Designing a minibinder against a trypanosomatid GINS protein

Our story began with a phenylalanine. It sat on a helix of the target, a GINS subunit domain-containing protein from Trypanosomatidae, and a 78-residue minibinder gathered hydrophobic side chains from its third and fourth helices around that ring.

The target had this sequence: MIKNYFDLSSILSNEELIPVTFTTPLFGLGKDVNPRTAEGETHDEVQVGSTATLPLWAAVAFRQVGHIVPQVPSRYTTSVFREFKTDPLAVSLHAKSPYYYEAGLLLCAMLPTGDGNRLAGQLFRLYQLRYLKIIRAAAKKGFDLSDVREKLCESERDLLDALIRGMEEERQWYRSAF

The starting binder had this one: MDDFEDLIEEILKILEERNKGKISGDEAKEKLKRALRKILEQLDPDEIIELFDKLIEALSQDDIALLMKLFMQVAVES

Co-folded model of the target and the binder:
């Protein structure tokens, strides 16, 4: 059984780093207890409000138990989604994240319900707009797709590559049928 | 138009049945993929955008995430 692309992209998207803010103290993780301190508890704890950078798999786990609040990365703000409406393919999603959609959906699960719904909807709408542009670009004969491909995140590259392969298979089928 | 609303209703019904436990997650996944293939085959690009704009208004974030992941799979497979 061949592992599908979704399993690999799920693993890699969970390795993306996001900033988080701790909402509970964490004892002893950031520093060893210094023998000089009589208030070792205050110096040994990660303070409420302190920030760290965690991979998404860890951020999700800490969020589920209420230890952190995620910081929304700039690449997922509403202002960035406004840019995409003007020209969905002009912006390089690969530069923002190779797994932009997958990581974005993981972020949605960590946000307050209203914010999470908004982001999930924005991600889905963005994929649909770019999906249509990718199909149109792939259908143009003689068009150099290397510039388009450079701007695509990995799931969009898989789509483009599948479209190209499908057109090649269709051409081969017609040749063999005659 | 009528096919448009029927497709929306089909997806909402599958999600409702999954969320109530009437069908398994794997069974819902396969039904949703079939519905998504119909959408890709039957609707033009502007209709697809409008359909999902309406669907998003009716869905929880977990349902949106599931549907998006399946849509991305179906788009590559087609």
């Amino acid at each position: 059984m061949i592992k599908n692309y979704f399993d690999l992209s799920s693993i890699l998207s969970n390795e993306e780093l996001i900033p988080v803010t701790f909402t509970t103290p964490l004892f002893g993780l950031g520093k060893d207890v210094n023998p000089r301190t009589a208030e070792g508890e205050t110096h040994d704890e990660v303070q409420v409000g302190s920030t760290a950078t965690l991979p998404l798999w860890a951020a999700v786990a800490f969020r589920q138990v209420g230890h952190i609040v995620p910081q929304v990365p700039s690449r997922y703000t509403t202002s960035v989604f406004r840019e995409f409406k003007t020209d969905p393919l002009a912006v390089s999603l690969h530069a923002k994240s190779p797994y932009y959609y997958e990581a974005g959906l993981l972020l949605c699960a960590m946000l307050p319900t209203g914010d999470g719904n908004r982001l999930a909807g924005q991600l889905f709408r963005l994929y649909q707009l770019r999906y249509l542009k990718i199909i149109r670009a792939a259908a143009k004969k003689g068009f150099d797709l290397s510039d388009v491909r450079e701007k695509l995140c990995e799931s969009e590259r898989d789509l483009l590559d599948a479209l190209i392969r499908g057109m090649e298979e269709e051409r081969q089928w017609y040749r063999s049928a005659f | 138009m009528d096919d448009f609303e029927d497709l929306i209703e089909e997806i909402l019904k599958i999600l409702e049945e999954r969320n109530k436990g009437k069908i398994s997650g794997d069974e819902a996944k396969e039904k949703l993929k079939r519905a998504l293939r119909k959408i890709l085959e039957q609707l033009d690009p502007d209709e697809i955008i409008e359909l999902f704009d309406k669907l998003i208004e009716a869905l929880s974030q977990d349902d949106i995430a599931l549907l998006m992941k399946l849509f991305m799979q179906v788009a590559v497979e087609s």

The phenylalanine was the target's Phe124, and the helical surface around it offered leucines, tyrosines and some charged residues. A script chose edits to the binder, and each trial was compared with the baseline, meaning the best design up to that point. Every structure and every change in binding was computed, and none was measured.

Trial 1. The edit was Gln73 to Tyr, on the binder's fourth helix, where the glutamine had no lasting contact with the target. Predicted affinity stayed about level, and the baseline was kept. The tyrosine found no steady partner either, so its larger surface probably had nothing to pack against.

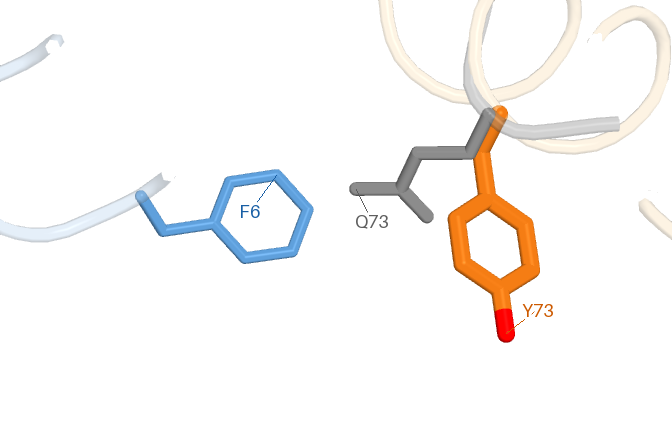
Gln73 to Tyr is shown with the target's Phe6, with the old side chain in gray, the new one in orange and the target in blue. In every panel, a dashed line is a polar contact in that particular model; the text follows the consensus of the predictions, so the two can differ.

Trial 2. Two edits came together on the third helix, Phe52 to His and Ile56 to Val. The phenylalanine had rested against the target's Phe124 and Gln128, and the isoleucine against Gly121 and Phe124. The pair scored below the baseline and was dropped. His52 kept only Phe124, and Val56 kept only Gly121. A more polar ring and a shorter side chain probably gave this patch less hydrophobic cover, though their effects could not be separated.

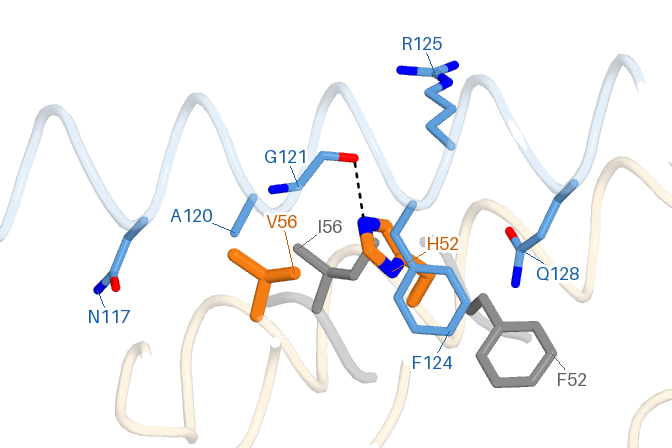
Phe52 to His and Ile56 to Val are shown with target residues including Gly121, Phe124 and Gln128.

Trial 3. In the loop between the third and fourth helices, Leu59 to Tyr replaced a residue that only grazed the target's Asn117. Predicted affinity fell, so the leucine stayed. The tyrosine also just brushed Asn117, and the binder's Ile49 picked up the target's Gln128. These contacts did not explain the loss.

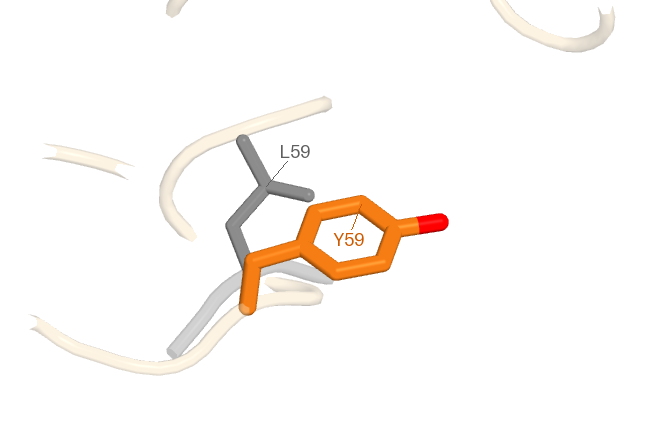
Leu59 to Tyr is shown with no target residue close enough to be drawn.

Trial 4. Here the edits were Phe52 to Gln and Ala75 to Trp. Phe52 had lain against the target's Phe124 and Gln128, while Ala75, near the end of the fourth helix, had touched Tyr131. This design scored far below the baseline and was discarded. Its placement on the target was too uncertain for contacts to be read. Losing an aromatic ring, forcing a bulky one into an alanine's space, or both together may have upset the fit.

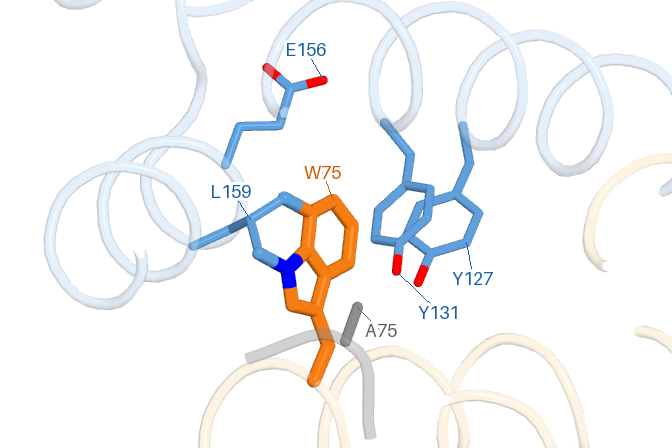
Ala75 to Trp is shown with the target's Tyr127, Tyr131, Glu156 and Leu159.

Trial 5. Met72 to Phe changed a fourth-helix residue that lay against the target's Tyr101 and Tyr127. The result was a fall in predicted affinity, and the methionine was retained. The ring kept Tyr127 but traded Tyr101 for Ser155. Along the same binder helix, Lys69, Phe71 and Val76 lost touch with the target's Leu105, Phe124 and Asp158, respectively. A rigid ring probably shifted the helix where a flexible chain had been able to adapt.

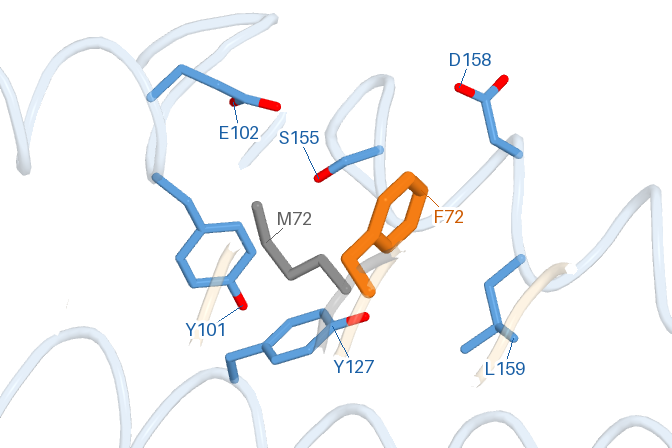
Met72 to Phe is shown with target residues including Tyr101, Tyr127 and Ser155.

Trial 6. Back on the third helix, Ile49 to Val was paired with Asp53 to Thr. Ile49 had touched the target's Leu129, and Asp53 had formed a salt bridge with Arg125. The design scored about the same as the baseline, which stayed in place. Val49 met Gln128 instead, and Thr53 hardly reached Arg125, but a new salt bridge joined the binder's Asp46 to the target's Arg136. That gain may have offset the losses.

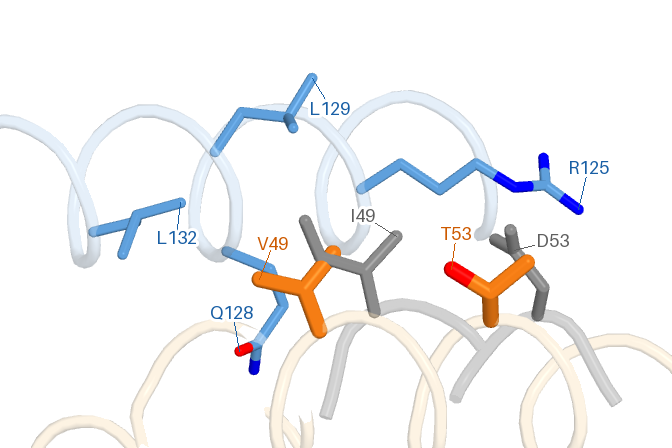
Ile49 to Val and Asp53 to Thr are shown with the target's Arg125, Gln128, Leu129 and Leu132.

Trial 7. Asp46 to Glu lengthened a side chain near the start of the third helix, which in the baseline had no steady partner on the target. Predicted affinity rose, and this design became the baseline. Glu46 leaned on the target's Leu132 and formed a salt bridge with Arg136. The extra methylene probably let the same negative charge reach the arginine more easily. Farther off, the binder's Gln61 gained packing against the target's Cys108 and lost its hydrogen bond to the backbone of Asn117.

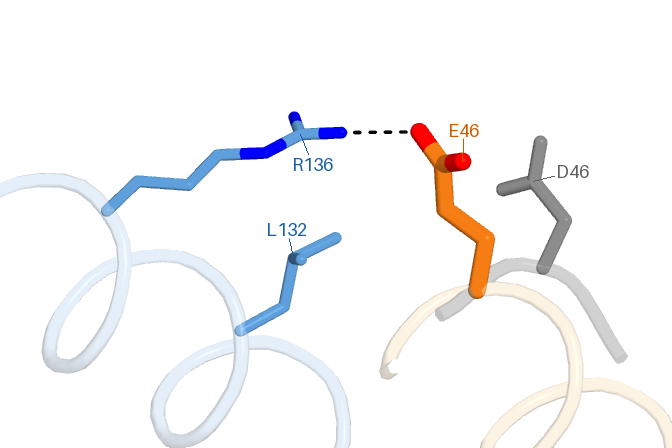
Asp46 to Glu is shown with the target's Leu132 and Arg136.

Trial 8. This trial combined Phe52 to Gln with Leu67 to Ile, on the fourth helix. Both old residues had touched the target's Phe124, and Phe52 had also touched Gln128. The combination scored below the baseline and was set aside. Ile67 still reached Phe124, but Gln52 lay against Arg125 and Gln128, and the binder's Phe71 also left Phe124. Thinner aromatic packing was a likely cause, although position 52 was never edited alone.

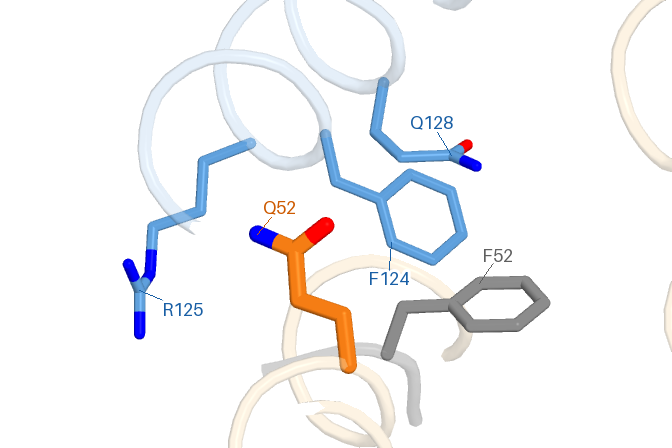
Phe52 to Gln is shown with the target's Phe124, Arg125 and Gln128.

Trial 9. The fourth helix received Met68 to Leu and Val76 to Thr. Met68 had sat among the target's Tyr101, Leu105, Leu123, Phe124 and Tyr127, and Val76 against Asp158 and Leu159. The design scored above the baseline, and both edits were carried forward. Leu68 kept all those partners except Tyr101, and Thr76 kept Asp158. The binder's Gln61 regained its hydrogen bond to the Asn117 backbone, while its Phe71 lost Phe124. Leucine may have filled the hydrophobic pocket with less flexibility to give up, or threonine may have been a better neighbor for an aspartate. Neither edit could take the credit alone.

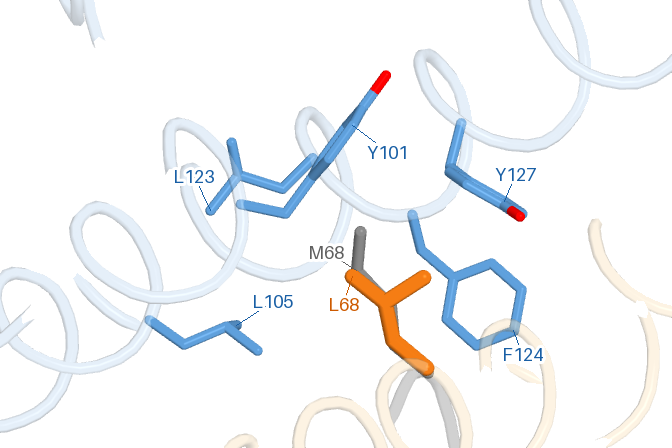
Met68 to Leu is shown with the target's Tyr101, Leu105, Leu123, Phe124 and Tyr127.

Trial 10. Leu68 to Gln changed the new leucine, which lay among the target's Leu105, Leu123, Phe124 and Tyr127. Predicted affinity fell steeply, and Leu68 stayed. The glutamine still touched Leu105 and Phe124, and even made a hydrogen bond to the Phe124 backbone, but it lost Leu123 and Tyr127. The binder's Ile49 and Gln61 lost some packing too. Why was the new bond not enough? Burying an amide means stripping away its water, and this oily pocket probably could not repay the cost.

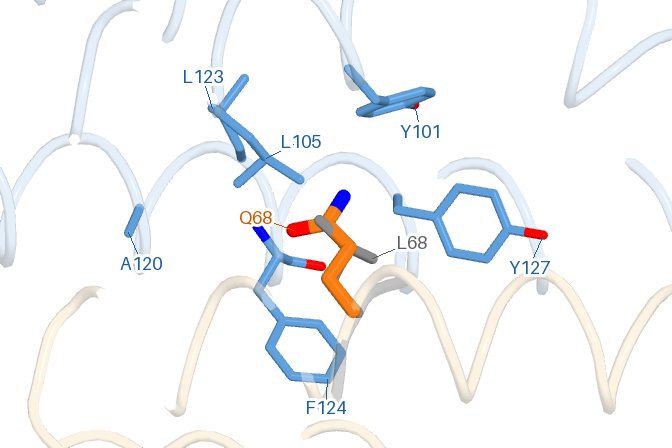
Leu68 to Gln is shown with target residues including Leu105, Leu123, Phe124 and Tyr127.

Trial 11. The edit was Ala75 to Thr, where the alanine had touched the target's Tyr131. This design scored above the baseline and replaced it. Thr75 kept Tyr131 and added a hydrogen bond to the target's Tyr127. Elsewhere, the binder's Phe71 regained Phe124 and left Tyr131, and Glu46 lost its salt bridge to Arg136. Threonine probably suited the spot by offering a methyl group to one tyrosine and a hydroxyl to the other, with little added bulk.

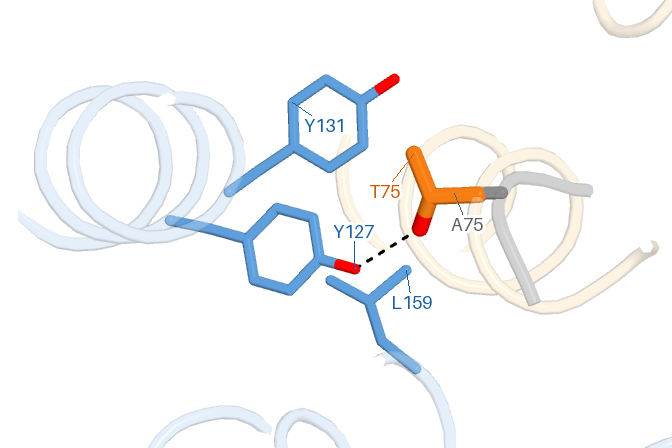
Ala75 to Thr is shown with the target's Tyr127, Tyr131 and Leu159.

Trial 12. Ile56 to Leu moved the branch point of a third-helix side chain that rested on the target's Phe124. Predicted affinity fell, and the baseline stood. The leucine still touched Phe124, but the binder's Gln61 lost its hydrogen bond to the backbone of the target's Asn117. The different shape may have changed how the binder sat, though the contact at position 56 itself gave no explanation.

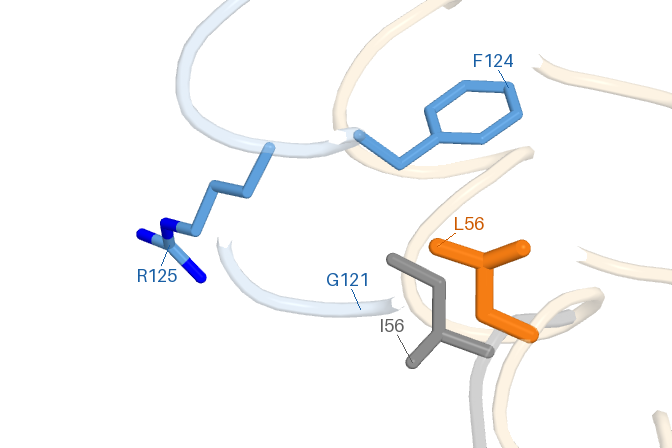
Ile56 to Leu is shown with the target's Gly121, Phe124 and Arg125.

Trial 13. Ile49 to Val now came by itself, in a baseline where the isoleucine touched the target's Leu129 and Leu132. It scored far below that baseline and was not kept. Val49 held on to Leu132 but exchanged Leu129 for Gln128. The binder's Phe71 lost Phe124, while its Glu46 recovered both Leu132 and the salt bridge to Arg136. Shorter hydrophobic reach may have mattered. Yet the same edit was part of a neutral pair in trial 6, so its cost apparently depended on the surrounding sequence.

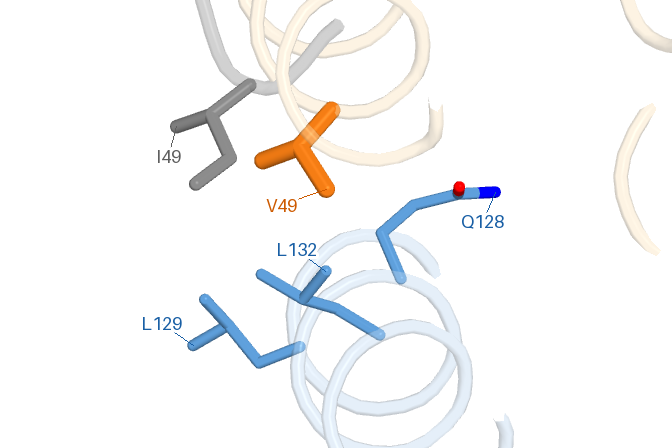
Ile49 to Val is shown with the target's Gln128, Leu129 and Leu132.

Trial 14. On the fourth helix, Leu67 to Ala came with Lys69 to Asn. The leucine had pressed against the target's Phe124, and the lysine against Leu105. There was a large fall in predicted affinity, and neither edit was kept. Ala67 still touched Phe124, Asn69 scarcely reached Leu105, and the binder's Gln61 lost its packing against Cys108. Both edits removed hydrocarbon, which even a lysine can supply through its long chain, so either could have weakened the packing.

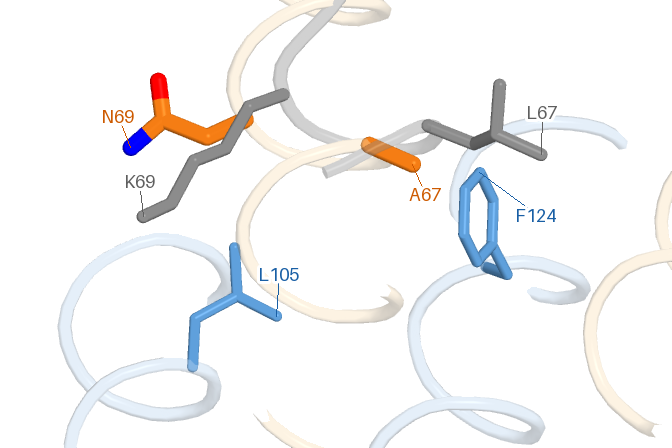
Leu67 to Ala and Lys69 to Asn are shown with the target's Leu105 and Phe124.

Trial 15. Pro45 to Tyr altered the start of the third helix, where the proline met the target's Leu132. The variant scored below the baseline, so the proline remained. Tyrosine kept that contact, and a salt bridge appeared between the binder's Glu57 and the target's Arg125. Nothing there accounted for the fall, but proline often fits the first turn of a helix and may have helped set its shape.

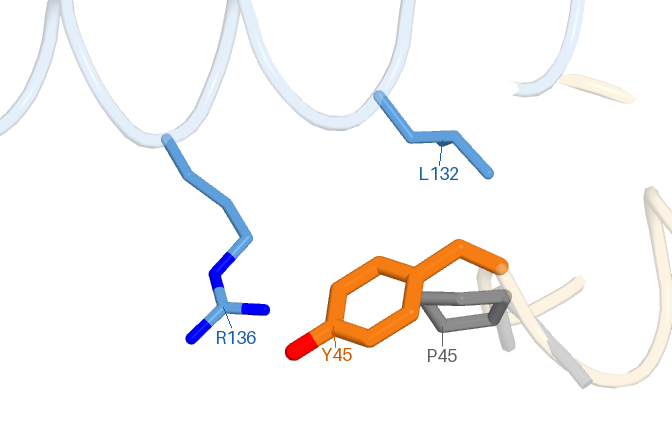
Pro45 to Tyr is shown with the target's Leu132 and Arg136.

Trial 16. The edits were Ala35 to Val and Asp53 to Asn. Ala35, on the second helix, had no regular contact with the target, while Asp53 had its salt bridge to Arg125. Predicted affinity fell, leaving the baseline unchanged. Val35 made no steady contact either, and Asn53 held the arginine through a hydrogen bond. The missing charge may have cost something, but that bridge had also vanished in trial 6 with no net loss, and the valine could have disturbed the binder's own packing.

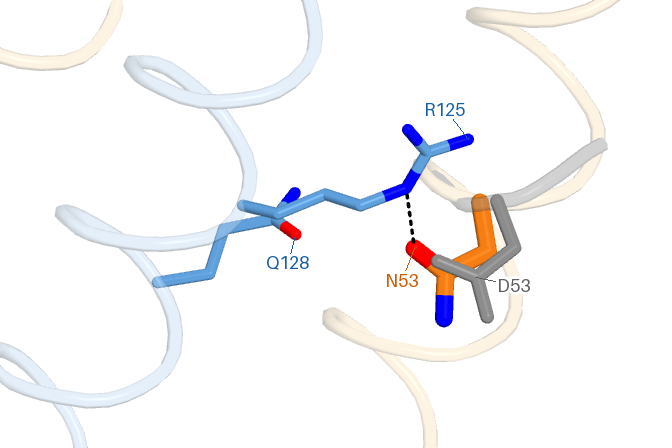
Asp53 to Asn is shown with the target's Arg125 and Gln128.

The best design overall was therefore the one from trial 11, carrying Asp46 to Glu, Met68 to Leu, Ala75 to Thr and Val76 to Thr. It scored far above the starting binder, and its interface was predicted with confidence.

Its sequence was: MDDFEDLIEEILKILEERNKGKISGDEAKEKLKRALRKILEQLDPEEIIELFDKLIEALSQDDIALLLKLFMQVTTES

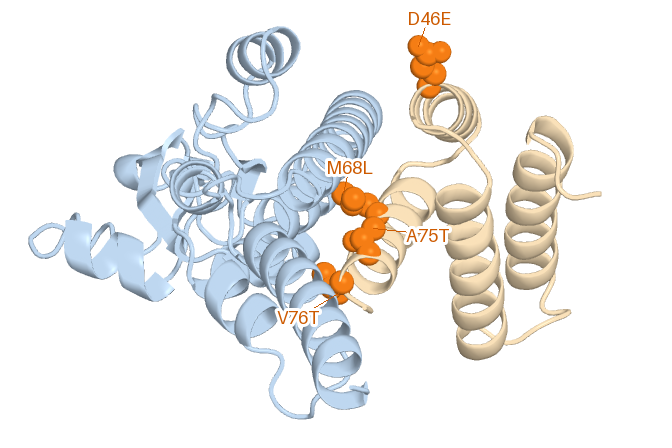
The whole final complex is shown with the target in pale blue, the binder in pale orange and the side chains that differ from the start as orange spheres.

So what did this target want from a binder? Above all, the predictions favored a close hydrophobic fit around its Phe124, supplied by the binder's Phe52, Ile56, Ile64, Leu67, Leu68 and Phe71. Position 68 called for a nonpolar side chain, and position 56 for isoleucine over leucine. Around that core, they favored a flexible methionine at 72 against the target's Tyr101 and Tyr127, proline at 45 and, in the final setting, isoleucine at 49 against Leu129 and Leu132.

At the edges, the predictions favored well-placed polar groups. The clearest was a small hydrogen-bonding threonine at 75, with another threonine accepted at 76. Glutamate was preferred to aspartate at 46, although its salt bridge did not persist in the final model. That model also kept the binder's Asp53 paired with the target's Arg125, Lys69 against Leu105, and the untested Gln61 bonded to the backbone of Cys108 and Asn117.

What the predictions argued against was a polar amide in the pocket at 68, or an aromatic ring at 45, 59 or 72. On the less certain evidence of paired edits, they also discouraged polar replacements for Phe52, tryptophan at 75 and shorter side chains at 67 and 69.